The target is a bacterial aspartate carbamoyltransferase.

Target sequence: MLMILSAVSLYAYAVDPDTEKRLDDVAERGMHIMPFDLEETVHVFSKTQHGGVQQVIANDESDTDQIRQIRKHLLEISEAFGQGDFSYPEYIHGADMPGLAVLKAAKPGQIRIEYAELPDGAQINYFSRSPRLIEAIHQWFDAQLSDHARHAKPGHNHEHRHDHDMHPN

Starting minibinder sequence: SSEMQIKIRQLEDLIQEVEEIISELDAALASADGEGGDYLRSLKSRAEAPREELKRMLAWYGM

Every structure and every effect on binding described here comes from a computational prediction, not from a measurement.

## Variant 1

Problem: What follows from mutating lysine 7 to glutamine in the binder's first helix?

Solution: Predicted affinity is about the same, so the starting design remains the parent. Both side chains rest against target Ile33, and Gln7 adds a hydrogen bond to that residue's backbone without evident benefit.

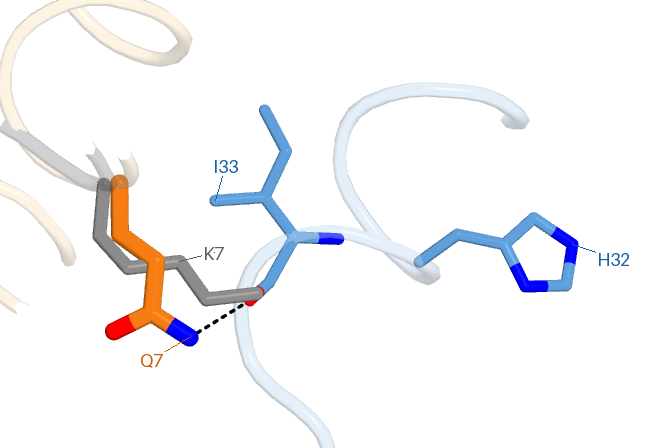
Lysine 7 (gray) to glutamine (orange), with target His32 and Ile33 in blue. In every panel, a dashed line is a polar contact in that particular model; the discussion ignores those that don't recur across predictions.

## Variant 2

Problem: How does the binder fare with glutamate 24 to histidine in the first helix, plus alanine 47 to leucine and leucine 58 to isoleucine in the second?

Solution: Predicted affinity decreases sharply. In the parent, Ala47 meets target Leu23 and Leu58 meets target Ile92, while Glu24 only skims the surface. The variant cannot be placed reliably on the target, so its contacts cannot show which mutation is responsible.

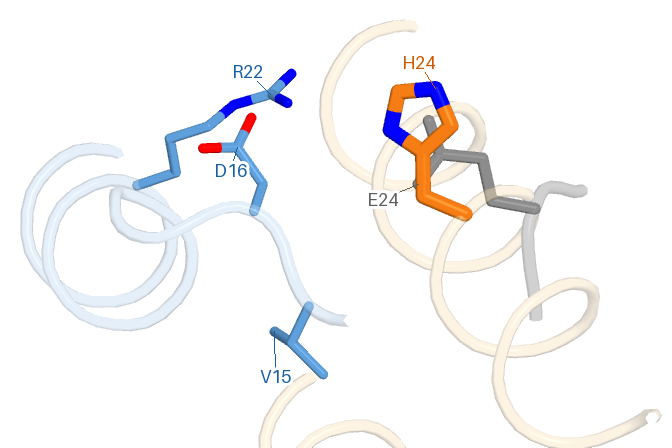
Glutamate 24 to histidine, with target Val15, Asp16 and Arg22.

## Variant 3

Problem: Late in the binder's second helix, what does alanine 59 to aspartate do?

Solution: It is predicted to be harmless, but is not kept. Ala59 hardly reaches the target, whereas Asp59 lies against target His93 and hydrogen-bonds to it through the backbone. Nearby, binder Trp60 loses some contacts, which may offset the gain.

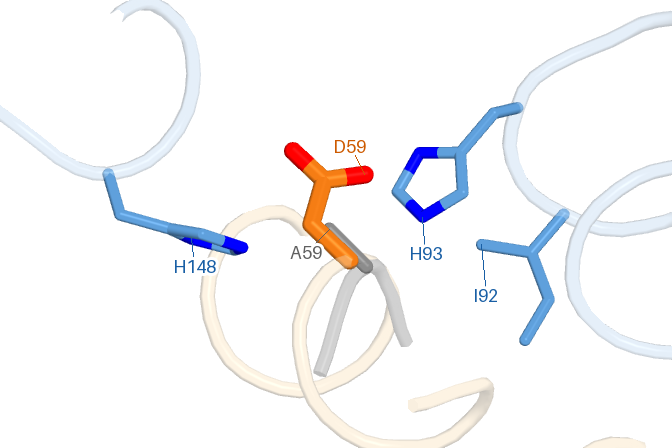
Alanine 59 to aspartate, with target Ile92, His93 and His148.

## Variant 4

Problem: What is the effect of isoleucine 21 to tryptophan in the binder's first helix?

Solution: The mutation is predicted to be very harmful. Ile21 nestles against target Arg22 and Leu23, and with tryptophan no dependable binding arrangement emerges. The large indole ring probably does not fit against this target helix.

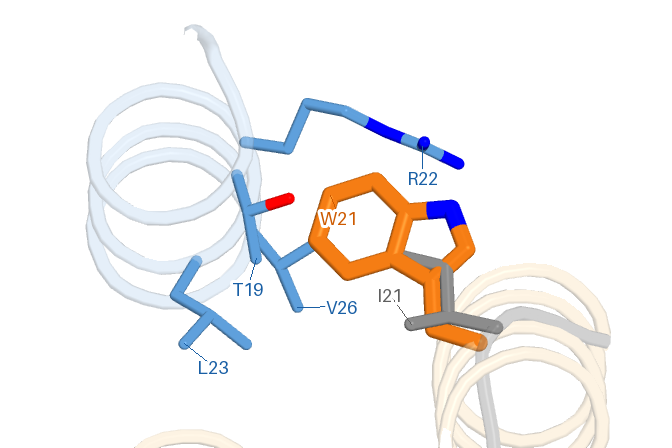
Isoleucine 21 to tryptophan, with target Thr19, Arg22, Leu23 and Val26.

## Variant 5

Problem: What if the binder's second helix takes leucine 54 to valine, tryptophan 60 to phenylalanine and tyrosine 61 to leucine?

Solution: Predicted affinity increases, and this variant becomes the parent. Phe60 keeps the tryptophan's contacts with target Leu38 and His43, gives up others, including Met34 and His73, and reaches His148 and His151. Leu61 stays on target Met34 and trades His73 for Pro35. Position 54 remains at the fringe, near target Val26.

Elsewhere, binder Met4 gains target His73 and binder Lys7 gains target Pro35. Smaller hydrophobic side chains may let the helices settle better, though no single mutation can be credited.

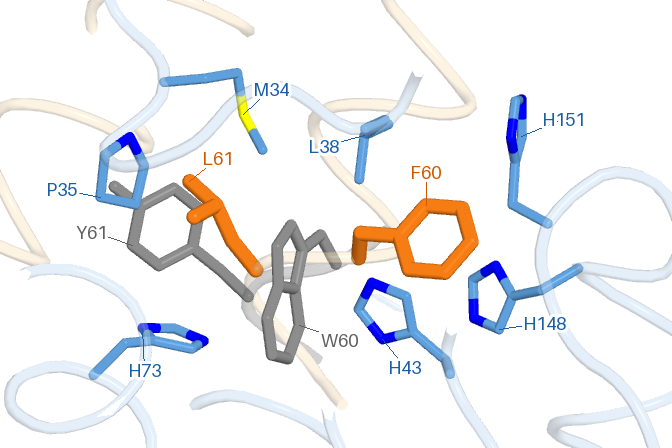
Tryptophan 60 to phenylalanine and tyrosine 61 to leucine, with target Met34, Pro35, Leu38, His43, His73, His148 and His151.

## Variant 6

Problem: How does the new parent respond to leucine 58 to valine in its second helix?

Solution: Predicted affinity decreases, and leucine stays. Both residues touch target Ile92, so no lost partner explains the result. The shorter, beta-branched valine may fill the space less well, and it is generally less suited to a helix.

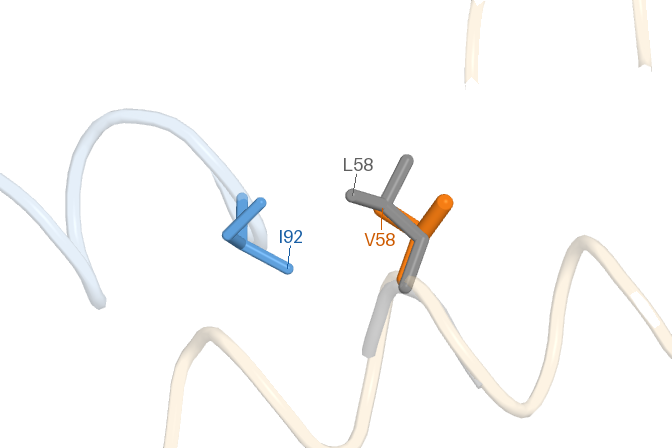
Leucine 58 to valine, with target Ile92.

## Variant 7

Problem: What comes of aspartate 33 to arginine in the binder's connecting loop, with arginine 46 to glutamate and valine 54 to alanine in its second helix?

Solution: Together they are predicted to be very harmful. Arg46 forms salt bridges with target Glu20 and Asp24, whereas Glu46 loses both and merely grazes target Leu23. Binder positions 33 and 54 lose their faint contacts. Placing an acid beside an acidic patch is a likely cause, although that mutation is not tested alone.

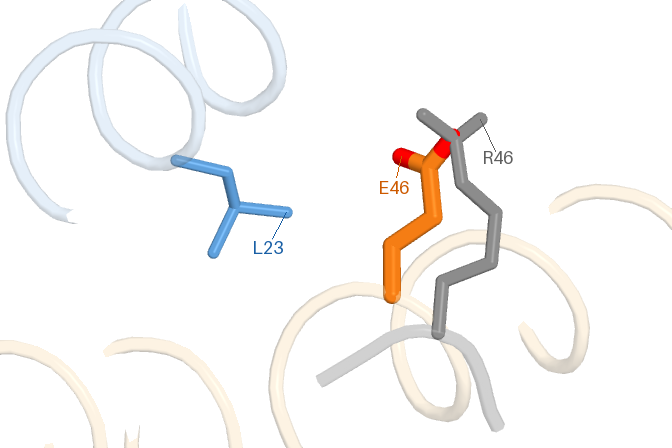
Arginine 46 to glutamate near target Leu23, with the old binder overlaid on the new pose.

## Variant 8

Problem: Back in the binder's first helix, what does lysine 7 to arginine do?

Solution: It is predicted to be helpful, and the variant becomes the parent. Like lysine in the previous parent, Arg7 hydrogen-bonds to the backbone of target Ile33 and lies against Ile33 and Pro35. These unchanged partners do not explain the gain, though the broad guanidinium group may fit them better. Farther away, binder Ala28 picks up target Tyr13.

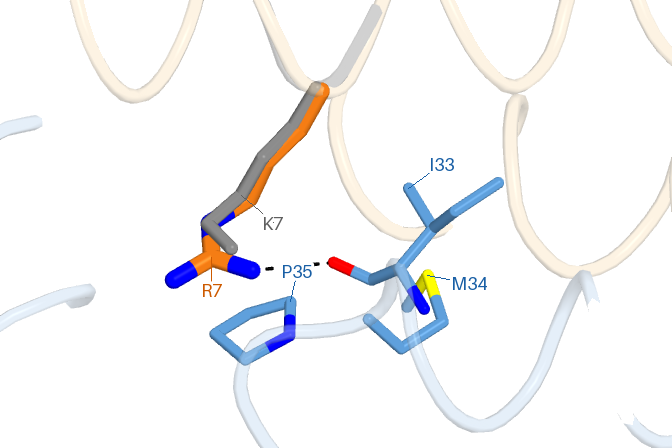
Lysine 7 to arginine, with target Ile33, Met34 and Pro35.

## Variant 9

Problem: What happens with arginine 56 to serine in the binder's second helix?

Solution: Predicted affinity holds steady, and the parent is retained. Arg56 sits near the similarly charged target Arg150, while Ser56 only brushes target Leu38, His148 and His151. The apparent repulsion seems to cost little.

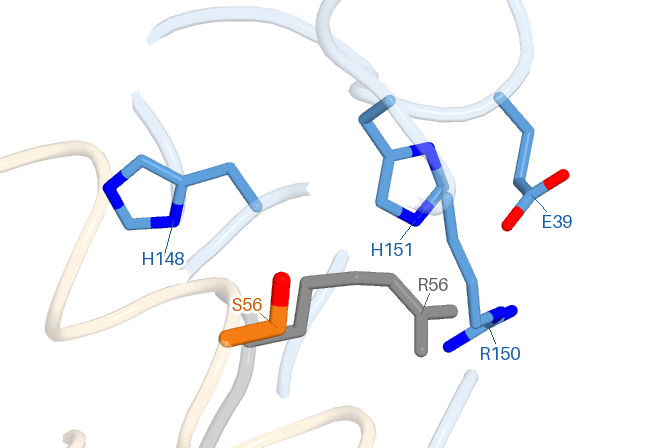
Arginine 56 to serine, with target Glu39, His148, Arg150 and His151.

## Variant 10

Problem: How does alanine 59 to serine, in the second helix, affect the binder?

Solution: The mutation is predicted to be neutral and is not carried forward. In this parent, Ala59 already hydrogen-bonds to target His93, and Ser59 does the same. The bond uses the binder's backbone, which probably explains why a small side-chain change matters little.

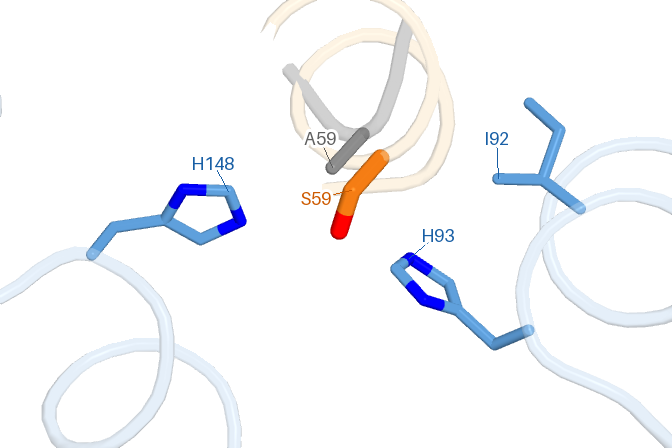
Alanine 59 to serine, with target Ile92, His93 and His148.

## Variant 11

Problem: What results from methionine 57 to phenylalanine in the binder's second helix?

Solution: Predicted affinity decreases greatly. Met57 fits among target Gly30, Met31, Met34 and Leu38. Phe57 keeps only Met34 of these and adds target Phe36, while binder Arg46 loses its salt bridge to target Glu20. A rigid ring apparently cannot follow the surface as flexible methionine does, and may shift the whole binder.

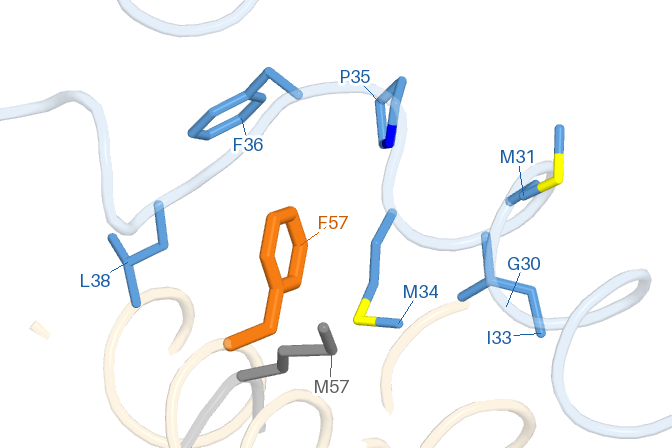
Methionine 57 to phenylalanine, with target residues including Gly30, Met31, Met34, Phe36 and Leu38.

## Variant 12

Problem: In the binder's first helix, what is the effect of glutamate 12 to glutamine?

Solution: It is predicted to be harmful. Glu12 leans on target Tyr91 and hydrogen-bonds to it, but Gln12 scarcely reaches it. The bond from binder Gly62 to target His93 also disappears. The carboxylate may be a better acceptor for the tyrosine than a neutral amide.

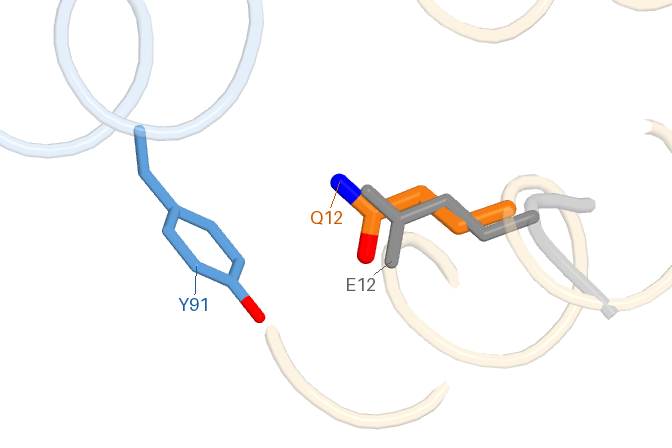
Glutamate 12 to glutamine, with target Tyr91.

## Variant 13

Problem: What does leucine 43 to phenylalanine do early in the binder's second helix?

Solution: Predicted affinity decreases. Leu43 contacts target Leu10 and Glu20, while Phe43 keeps Glu20 but exchanges Leu10 for Val15, Thr19 and Leu23. Binder Ala28 and Ala32 both lose target Tyr13, suggesting that the ring makes room for itself at its neighbors' expense.

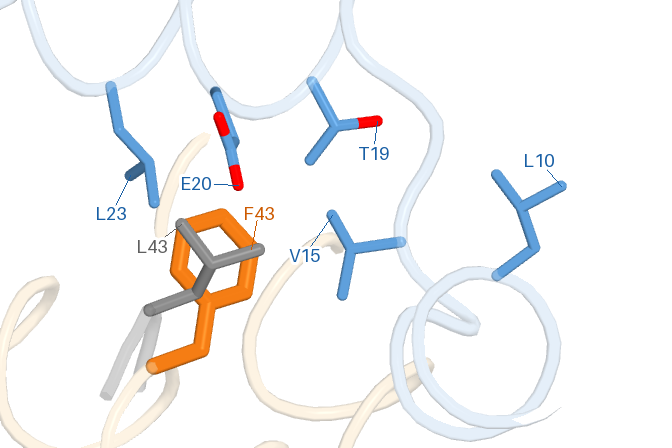
Leucine 43 to phenylalanine, with target Leu10, Val15, Thr19, Glu20 and Leu23.

## Variant 14

Problem: How does the binder fare with glutamate 12 to aspartate in its first helix?

Solution: This mutation is predicted to be harmful. Asp12 still hydrogen-bonds to target Tyr91 but no longer rests against it, and binder Gly62 again loses its bond to target His93. Taken with the glutamine result, this suggests that both length and charge matter here.

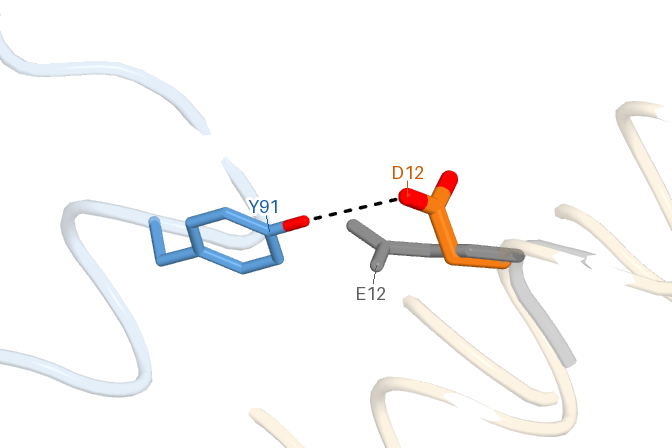
Glutamate 12 to aspartate, with target Tyr91.

## Variant 15

Problem: What if glutamine 5 to methionine in the binder's first helix joins leucine 43 to glutamate and alanine 59 to serine in its second?

Solution: Predicted affinity decreases. Met5 preserves the contact with target Tyr88, and Ser59, neutral on its own, preserves the bond to target His93. Glu43 loses target Leu10 and brings a negative charge close to target Glu20. That makes it the likeliest cause, though its effect cannot be separated from that of Met5.

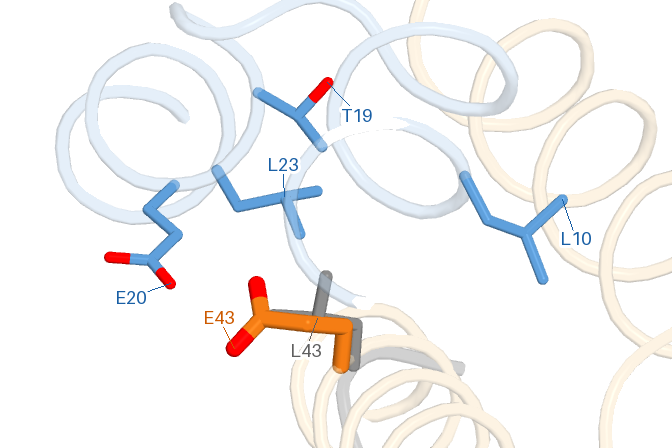
Leucine 43 to glutamate, with target Leu10, Thr19, Glu20 and Leu23.

## Variant 16

Problem: Near the start of the binder's second helix, what follows from tyrosine 39 to histidine?

Solution: Predicted affinity is essentially unchanged, and the parent stands. His39 still touches target Leu10 but gives up the tyrosine's contact with target Ser6 and its hydrogen bond to target Glu20. Those interactions appear dispensable.

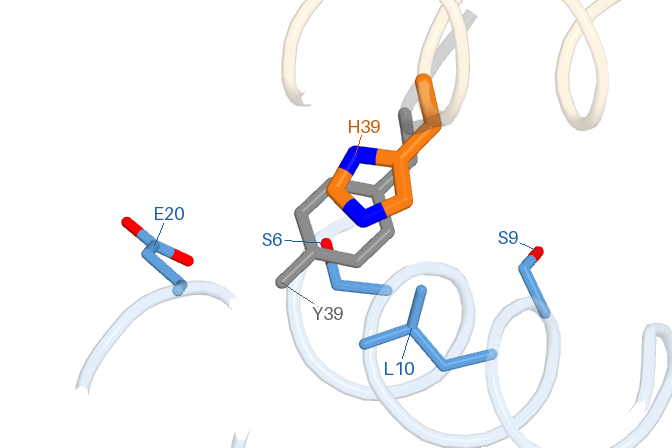
Tyrosine 39 to histidine, with target Ser6, Ser9, Leu10 and Glu20.

## Variant 17

Problem: What comes of glutamine 5 to tyrosine and glutamate 17 to glycine in the binder's first helix, plus alanine 59 to leucine in its second?

Solution: The combination is predicted to be harmful. Tyr5 loses hold of target Tyr88, and Gly17 forfeits the salt bridges to target Arg22 and Arg29. Leu59 touches target His93 but lacks the earlier backbone bond. Any of these losses could contribute, as could glycine's tendency to loosen a helix.

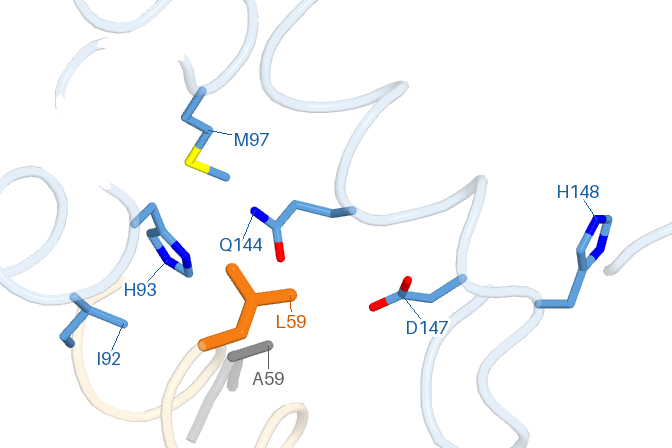
Alanine 59 to leucine, with target Ile92, His93, Met97, Gln144, Asp147 and His148.

## Variant 18

Problem: How does the binder respond to glutamate 12 to lysine in the first helix, with tyrosine 39 to histidine and leucine 58 to valine in the second?

Solution: Predicted affinity decreases steeply. Lys12 stays against target Tyr91 but now bonds to its backbone. His39 retains only target Leu10, Val58 still meets target Ile92, and binder Ala59 and Gly62 lose their bonds to target His93. Since His39 alone is neutral and Val58 sets back an earlier parent, penalties at positions 12 and 58 may be adding up.

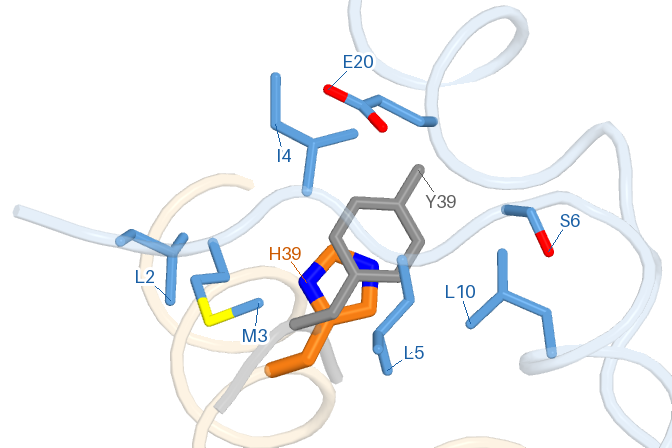
Tyrosine 39 to histidine, with target residues including Ser6, Leu10 and Glu20.

## Variant 19

Problem: At the end of the binder's second helix, what does glycine 62 to arginine do?

Solution: It is predicted to be very harmful. The backbone of Gly62 hydrogen-bonds to target His93. Arg62 loses that bond and lies across target Tyr88 and Tyr91, while binder Ile8 loses both tyrosines and binder Gln5 loses Tyr88. The long side chain seems to crowd the first helix off its own site.

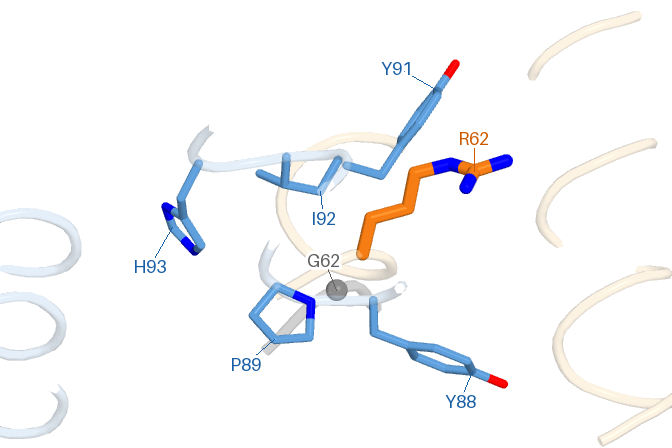
Glycine 62 to arginine, with target Tyr88, Pro89, Tyr91, Ile92 and His93.

## What the target wants

The best design is variant 8, with predicted affinity far above that of the start. It carries lysine 7 to arginine, leucine 54 to valine, tryptophan 60 to phenylalanine and tyrosine 61 to leucine.

Final sequence: SSEMQIRIRQLEDLIQEVEEIISELDAALASADGEGGDYLRSLKSRAEAPREEVKRMLAFLGM

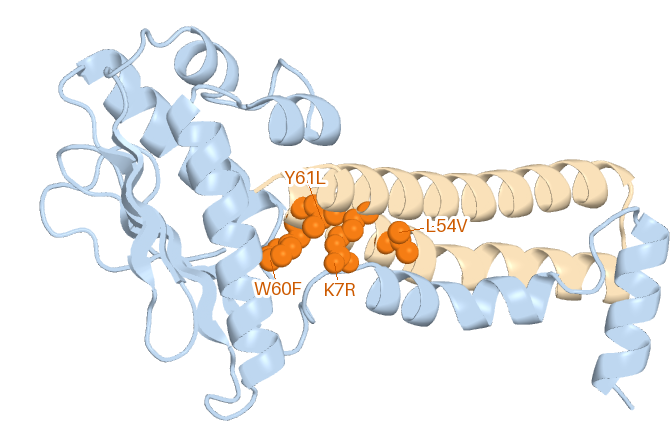
The final complex, with the target pale blue, the binder pale orange and side chains that differ from the start as orange spheres.

The predictions favor a hydrophobic face with carefully sized side chains: binder Ile21 against target Arg22 and Leu23, Leu43 against target Leu10, flexible Met57 among target Gly30, Met31, Met34 and Leu38, and Leu58 against target Ile92. Binder Val54, Phe60 and Leu61 are favored as a group over their larger predecessors.

Around that face, they favor arginine at binder position 7, by target Ile33 and Pro35, and glutamate at position 12, by target Tyr91. Complementary charges also appear useful, with binder Glu17 facing target Arg22 and Arg29 and binder Arg46 facing target Glu20 and Asp24, though both are changed only alongside other mutations. Binder positions 39, 56 and 59 tolerate the single mutations tried.

In the binder, the predictions disfavor aromatic bulk at positions 21, 43 and 57, valine at 58, and probably acidic residues near target Glu20. At position 62 they favor keeping glycine, which leaves target Tyr88 and Tyr91 free for the first helix.